# Fitting a nanobody to the helices of a mobilization protein

A helical surface that mixes oily and charged side chains poses an awkward problem: a binder must cover the nonpolar groups without cutting the charges off from water or a polar partner. The target here, a mobilization protein, offered such a site to a series of nanobody variants. All structures and effects on binding are a prediction model's presumably reasonable guesses, not measurements.

Target sequence: MSKAENRAAAKAYHQEQERKRRELARAEAIKADLVELERLRRYLMFGKKVGEPAHELIDAIDDYVQKLTGDRTTLHTHNHRCG

Starting nanobody: QVQLQESGGGLVQPGGSLRLSCAASGFTFSSSLMYWVRQAPEKGLEWVSTIFALLGSTYYKDSVKGRFTVSRDNAKNTLYLQMNSLKPEDAAQYYCAKAPPEDDESVDYSNPFPYRGQGTQVTVSS

The two are predicted to dock like this:
Amino acid sequence: MSKAENRAAAKAYHQEQERKRRELARAEAIKADLVELERLRRYLMFGKKVGEPAHELIDAIDDYVQKLTGDRTTLHTHNHRCG
Amino acid sequence: QVQLQESGGGLVQPGGSLRLSCAASGFTFSSSLMYWVRQAPEKGLEWVSTIFALLGSTYYKDSVKGRFTVSRDNAKNTLYLQMNSLKPEDAAQYYCAKAPPEDDESVDYSNPFPYRGQGTQVTVSS
């Protein structure tokens, strides 16, 4: 094992730790966005004084969620009612 | 405590431009969804534009696309709306708004935009 191989291994380890930190930070940021968006979306869907402008904003939220998660239906309720 | 203060409104001729500003405090501005709404006399609130926090993506009501640009400066805690090619139908009180807090289960759904400033008037006339 050479000194060059040891330096390469240390660099690879540090790069991997930095990648893990960035991935965690991005996952937490996405989660925070989704929580805020879910509340706003529910507010717009169930608000009694929300009209046509709310539909455009709901569509914009779903388009943005598509960018965040790859699935614009992520915030849509799926069988949440319990029997 | 959330505080939002709009400015930059005024009187312009059709085809003119205005830049609105919204100074924000009392919350983490850089991680918050921000949006602009407007209200013409004796009309309801109308969504205009949104800028999302993480990706910075912008979205617009169809009638203002290509004319309005929303932006934010996180270092100054300020939201902007650049309005070009203004039309008489754009005349309204403009408000910046933020989404309700994540833990507020008592949100009054009869008030669609409870976290907004005092507004700034945009008047478009001959």

Numbering runs sequentially along each chain, not by an antibody scheme. Each trial changed the parent, meaning the best design up to that point.

## 1. F52K

The binder's Phe52, in CDR2, lay against the target's Leu37, Ile61 and Tyr64. With lysine, the predicted effect was strongly negative. No reliable binding pose emerged, probably because a charge suited this nonpolar patch poorly.

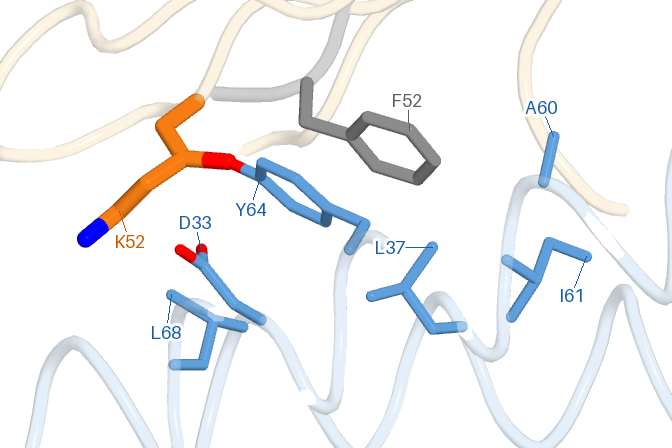
F52K near target Leu37, Ile61 and Tyr64, with the old side chain gray, the new one orange and target residues blue. The close-ups each come from a single predicted structure, whose polar contacts are dashed; the text follows the consensus of the predictions, so the two can differ.

## 2. Y109T

In the binder's CDR3, Tyr109 touched target Tyr43 and Phe46. Threonine had a neutral predicted effect and was not kept. It only grazed target Tyr43 and Gly47, suggesting that the ring was dispensable.

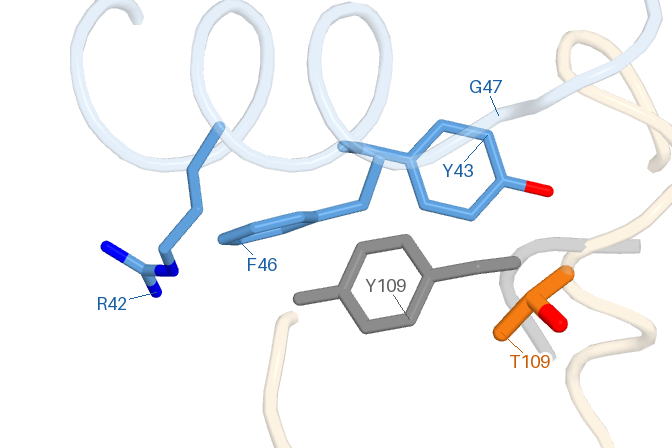
Y109T beside target Tyr43, Phe46 and Gly47.

## 3. Y59N

Tyr59 of CDR2 rested on target Ala60, Asp63 and Tyr64 and hydrogen-bonded to the Tyr64 backbone. The predicted effect of asparagine was negative. Only the Ala60 contact survived, so the shorter side chain probably lacked the necessary reach.

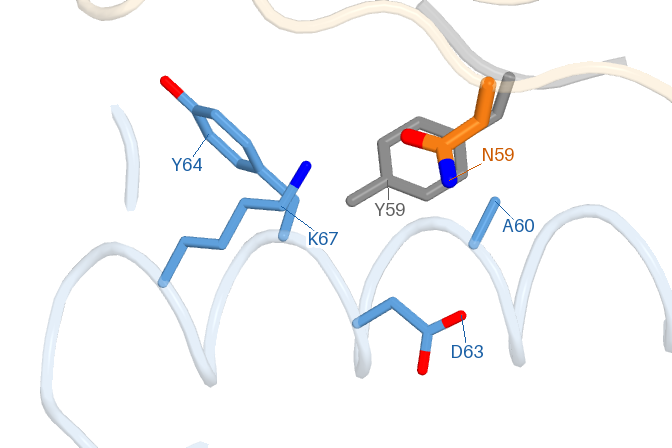
Y59N with target Ala60, Asp63 and Tyr64.

## 4. Y59F

This change removed just the hydroxyl from binder Tyr59, which had bonded to the backbone of target Tyr64. The prediction came out negative. The variant could not be placed with confidence, but the result suggested that the hydroxyl mattered.

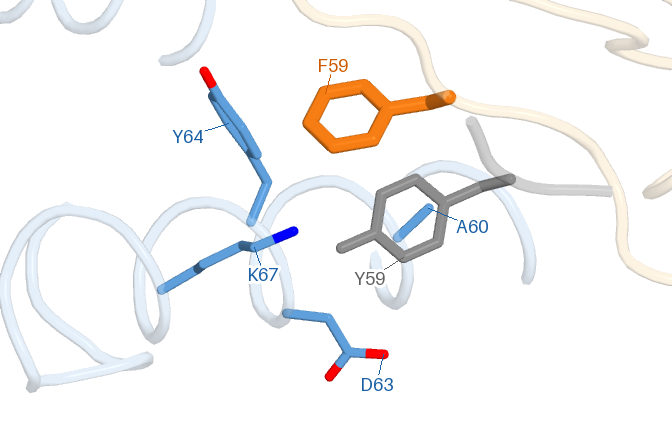
Y59F near target Asp63, Tyr64 and Lys67.

## 5. Y109S

Serine replaced binder Tyr109, the neighbor of target Tyr43 and Phe46. The predicted effect was neutral, and the parent stayed. Serine met target Gly47, while binder Asp108 and Pro112 picked up contacts with Tyr43, perhaps compensating for the ring.

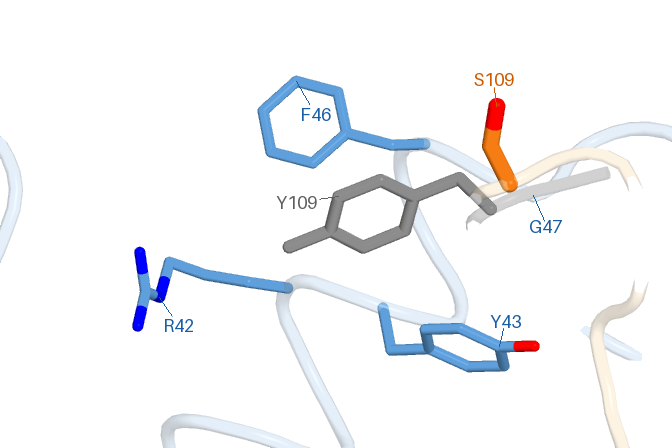
Y109S alongside target Tyr43, Phe46 and Gly47.

## 6. Y59M

Binder Tyr59, spanning target Ala60, Asp63 and Tyr64, became methionine. This had a negative predicted effect. Methionine touched target Ala60, Ile61 and Tyr64 but made no hydrogen bond, and binder Phe52, Leu54 and Leu55 each lost some contact. Nonpolar bulk alone apparently seated CDR2 less well.

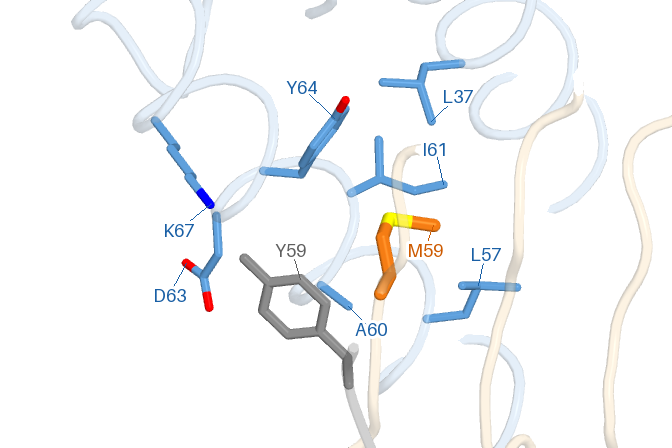
Y59M among target Ala60, Ile61 and Tyr64.

## 7. Y59W

Tryptophan took the place of binder Tyr59 and its hydrogen bond to the target's Tyr64 backbone. The predicted effect was negative, with no dependable pose. The larger ring may have been unable to reproduce tyrosine's bonding geometry.

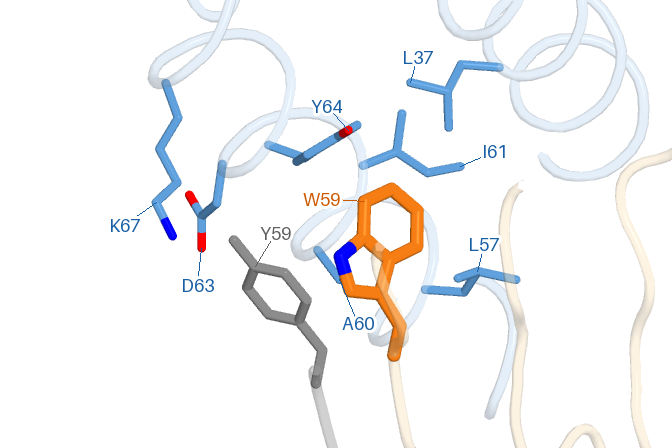
Y59W with target Ala60, Asp63 and Tyr64.

## 8. S110G

Ser110 in CDR3 only brushed target Lys49. Glycine left the prediction essentially unchanged and was not adopted. Its backbone hydrogen-bonded to target Tyr43, and contacts appeared elsewhere, though these gains brought no evident benefit.

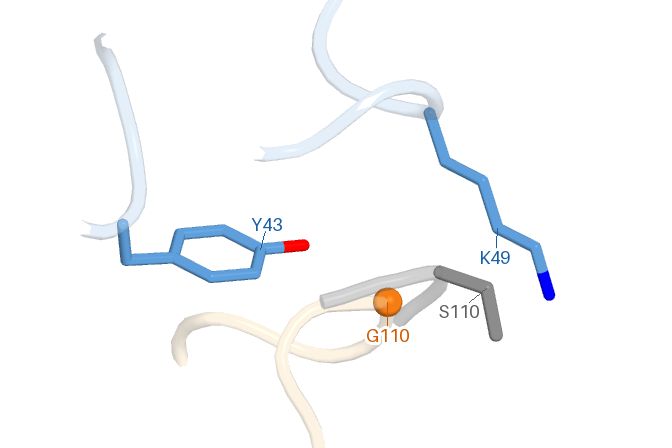
S110G near target Tyr43 and Lys49.

## 9. E102P

Glu102 of CDR3 leaned on target Arg39 and made a backbone hydrogen bond to it. Proline's predicted effect was positive, and this variant became the parent. It preserved the bond and touched target Val35. Elsewhere, binder Leu33 gained contact with target Glu36 and Leu37, and binder Tyr59 bonded to target Lys67. Proline restricts the backbone, so it may have held the loop in a suitable shape.

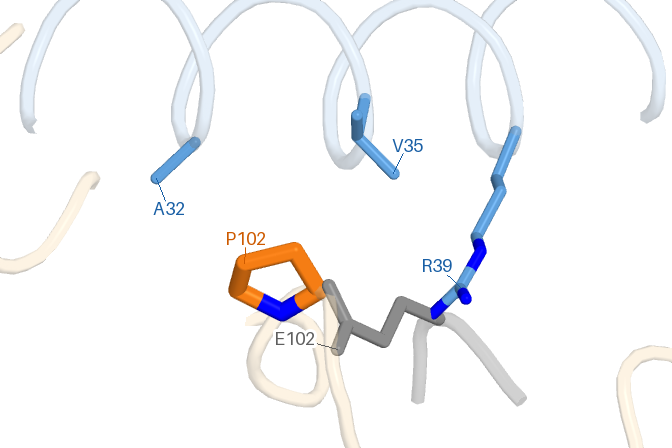
E102P beside target Ala32, Val35 and Arg39.

## 10. F52R

In the new parent, binder Phe52 sat against target Leu37 and Tyr64. Arginine had a large negative predicted effect. No convincing pose was found, and as with lysine, the likely cost was bringing a charge onto a nonpolar surface.

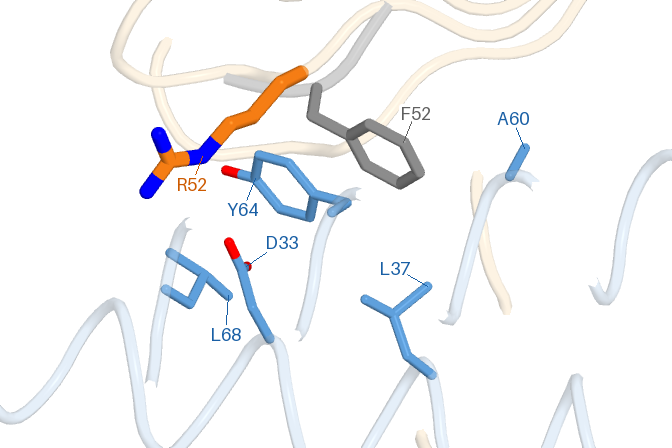
F52R overlaid on the parent's pose, with target Leu37 and Tyr64.

## 11. L54K

Leu54 of CDR2 contacted target Arg26, Ala29 and Ile30. For lysine, the prediction was sharply negative. The binding pose was uncertain, but lysine plausibly gave up hydrophobic contact while placing a positive charge near Arg26.

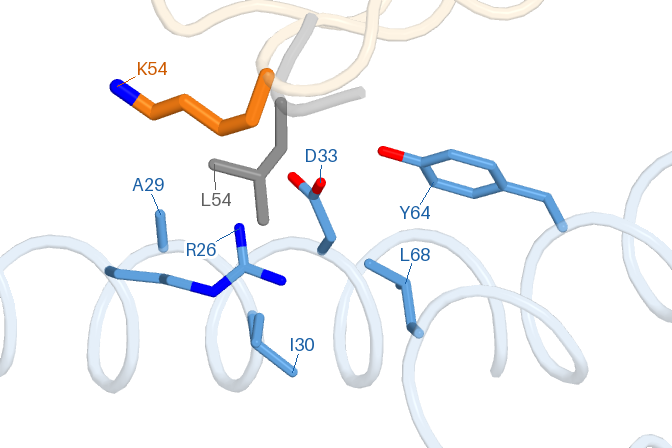
L54K overlaid on the parent's pose, with target Arg26, Ala29 and Ile30.

## 12. Y35N

The binder's Tyr35, in CDR1, touched target Leu40. Asparagine was neutral in predicted effect, so tyrosine stayed. The new residue found no consistent partner, while binder Lys61 and Tyr109 gained contacts. The lost interaction seemed minor or easily offset.

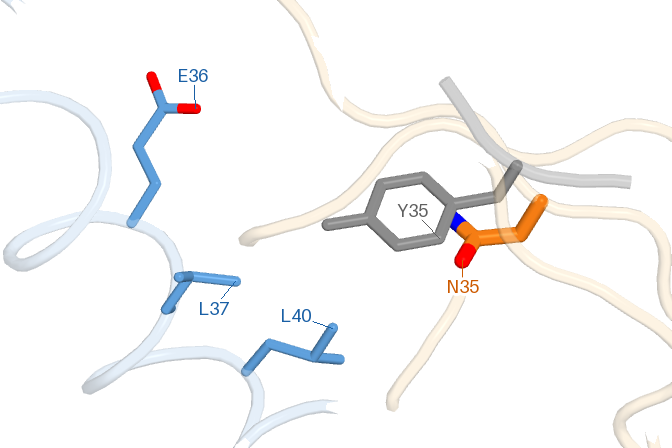
Y35N near target Glu36, Leu37 and Leu40.

## 13. L33R

Leu33 of CDR1 lay against target Asp33, Glu36 and Leu37. Arginine made little predicted difference and was not carried forward. It formed salt bridges with the acids and still touched Leu37. The cost of dehydrating and ordering a long, charged side chain may have canceled the gain.

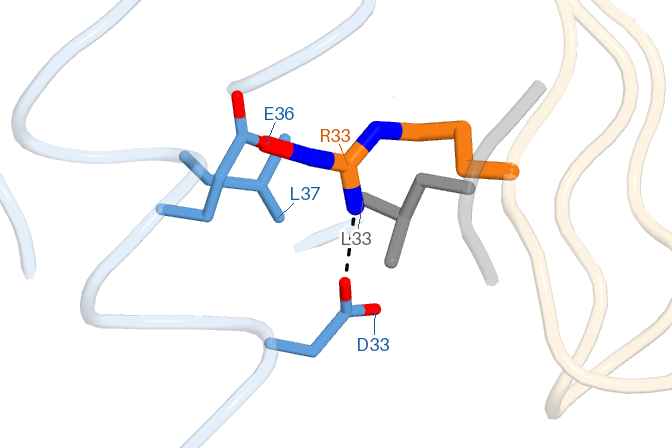
L33R facing target Asp33, Glu36 and Leu37.

## 14. Y59V

In this parent, binder Tyr59 covered target Ala60, Asp63 and Tyr64, hydrogen-bonding to Asp63, Lys67 and the Tyr64 backbone. Valine's predicted effect was strongly negative. It reached only Ala60, which binder Trp47 no longer touched. A short, branched side chain presumably replaced neither the ring nor the hydroxyl.

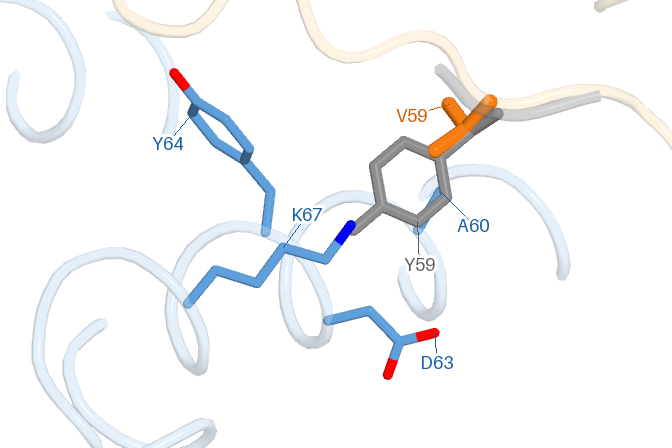
Y59V with target Ala60, Asp63, Tyr64 and Lys67.

## 15. F52L

Leucine replaced binder Phe52 against target Leu37 and Tyr64. A large negative predicted effect followed, and the pose was unresolved. Since leucine is also nonpolar, charge could not explain every loss here. The ring's size and flat shape probably mattered.

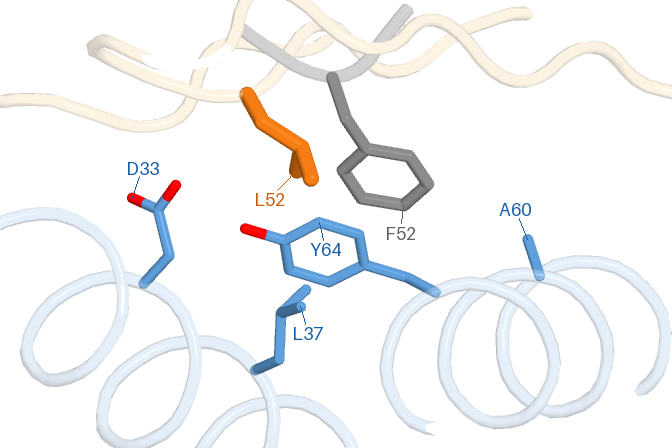
F52L near target Leu37, Ala60 and Tyr64.

## 16. L33N

Binder Leu33, next to target Asp33, Glu36 and Leu37, became asparagine. The predicted effect was positive, making this variant the parent. Asparagine gave up the Leu37 contact and hydrogen-bonded to Asp33 and Glu36. Its compact amide may have satisfied these acids at less cost than arginine's flexible chain.

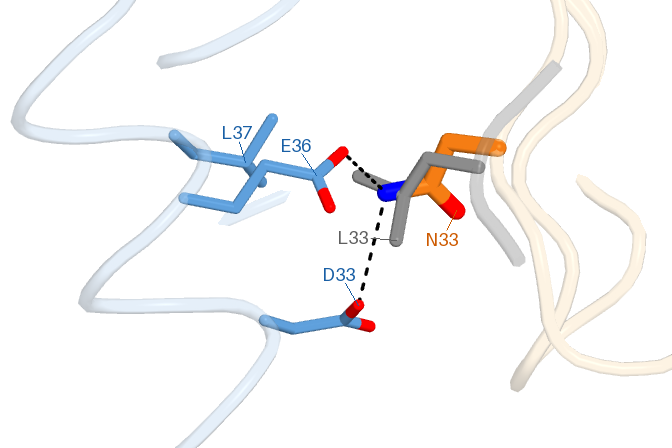
L33N facing target Asp33, Glu36 and Leu37.

## 17. P100R

Pro100 in CDR3 made only glancing contact with target Glu36 and Arg39. The predicted effect of arginine was neutral, and proline remained. Arginine lay along target Arg39, where repulsion between like charges may have offset the added contact.

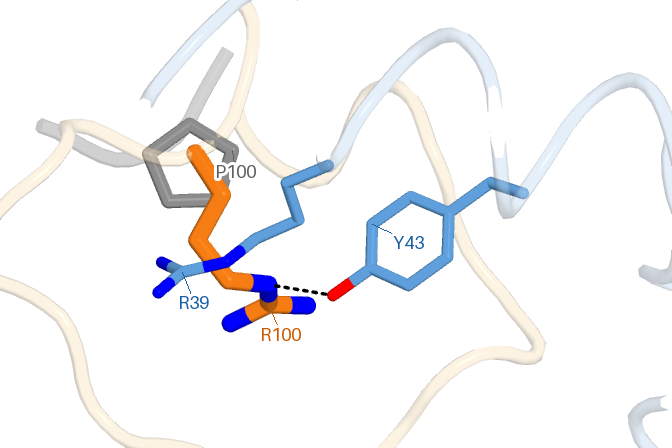
P100R beside target Arg39 and Tyr43.

## What this target wants from a binder

The best design of the series carried E102P/L33N. It ranked far above the start in the predictions, and its interface was modelled with moderate confidence.

Final nanobody: QVQLQESGGGLVQPGGSLRLSCAASGFTFSSSNMYWVRQAPEKGLEWVSTIFALLGSTYYKDSVKGRFTVSRDNAKNTLYLQMNSLKPEDAAQYYCAKAPPPDDESVDYSNPFPYRGQGTQVTVSS

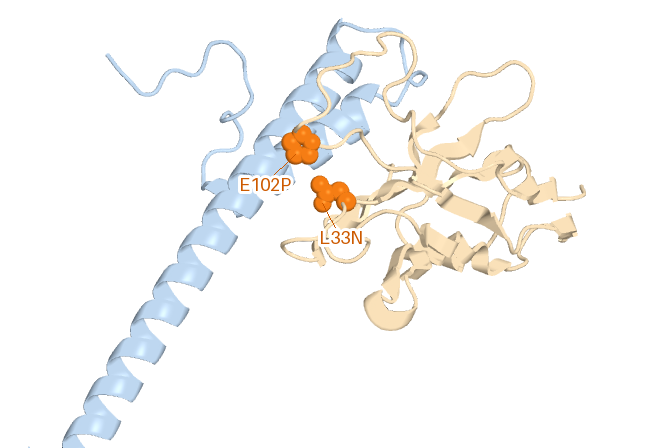
The final complex, with the target pale blue, the binder pale orange and the E102P/L33N side chains as orange spheres.

The predictions favor an interface anchored by CDR2. That means phenylalanine at binder position 52 against target Leu37 and Tyr64, leucine at 54 against target Ala29 and Ile30, and tyrosine at 59, spanning target Ala60, Asp63 and Tyr64 while supplying a hydrogen bond. They disfavor positive charge at 52 or 54, a smaller aliphatic residue at 52, and every replacement tried at 59, even aromatic ones.

Around that anchor, they favor a compact hydrogen-bond donor at binder position 33, facing target Asp33 and Glu36, and proline at 102, beside target Val35 and Arg39. Binder positions 35, 100, 109 and 110 tolerated the changes tried without benefiting. Extra contacts, even salt bridges, did not by themselves improve predicted binding.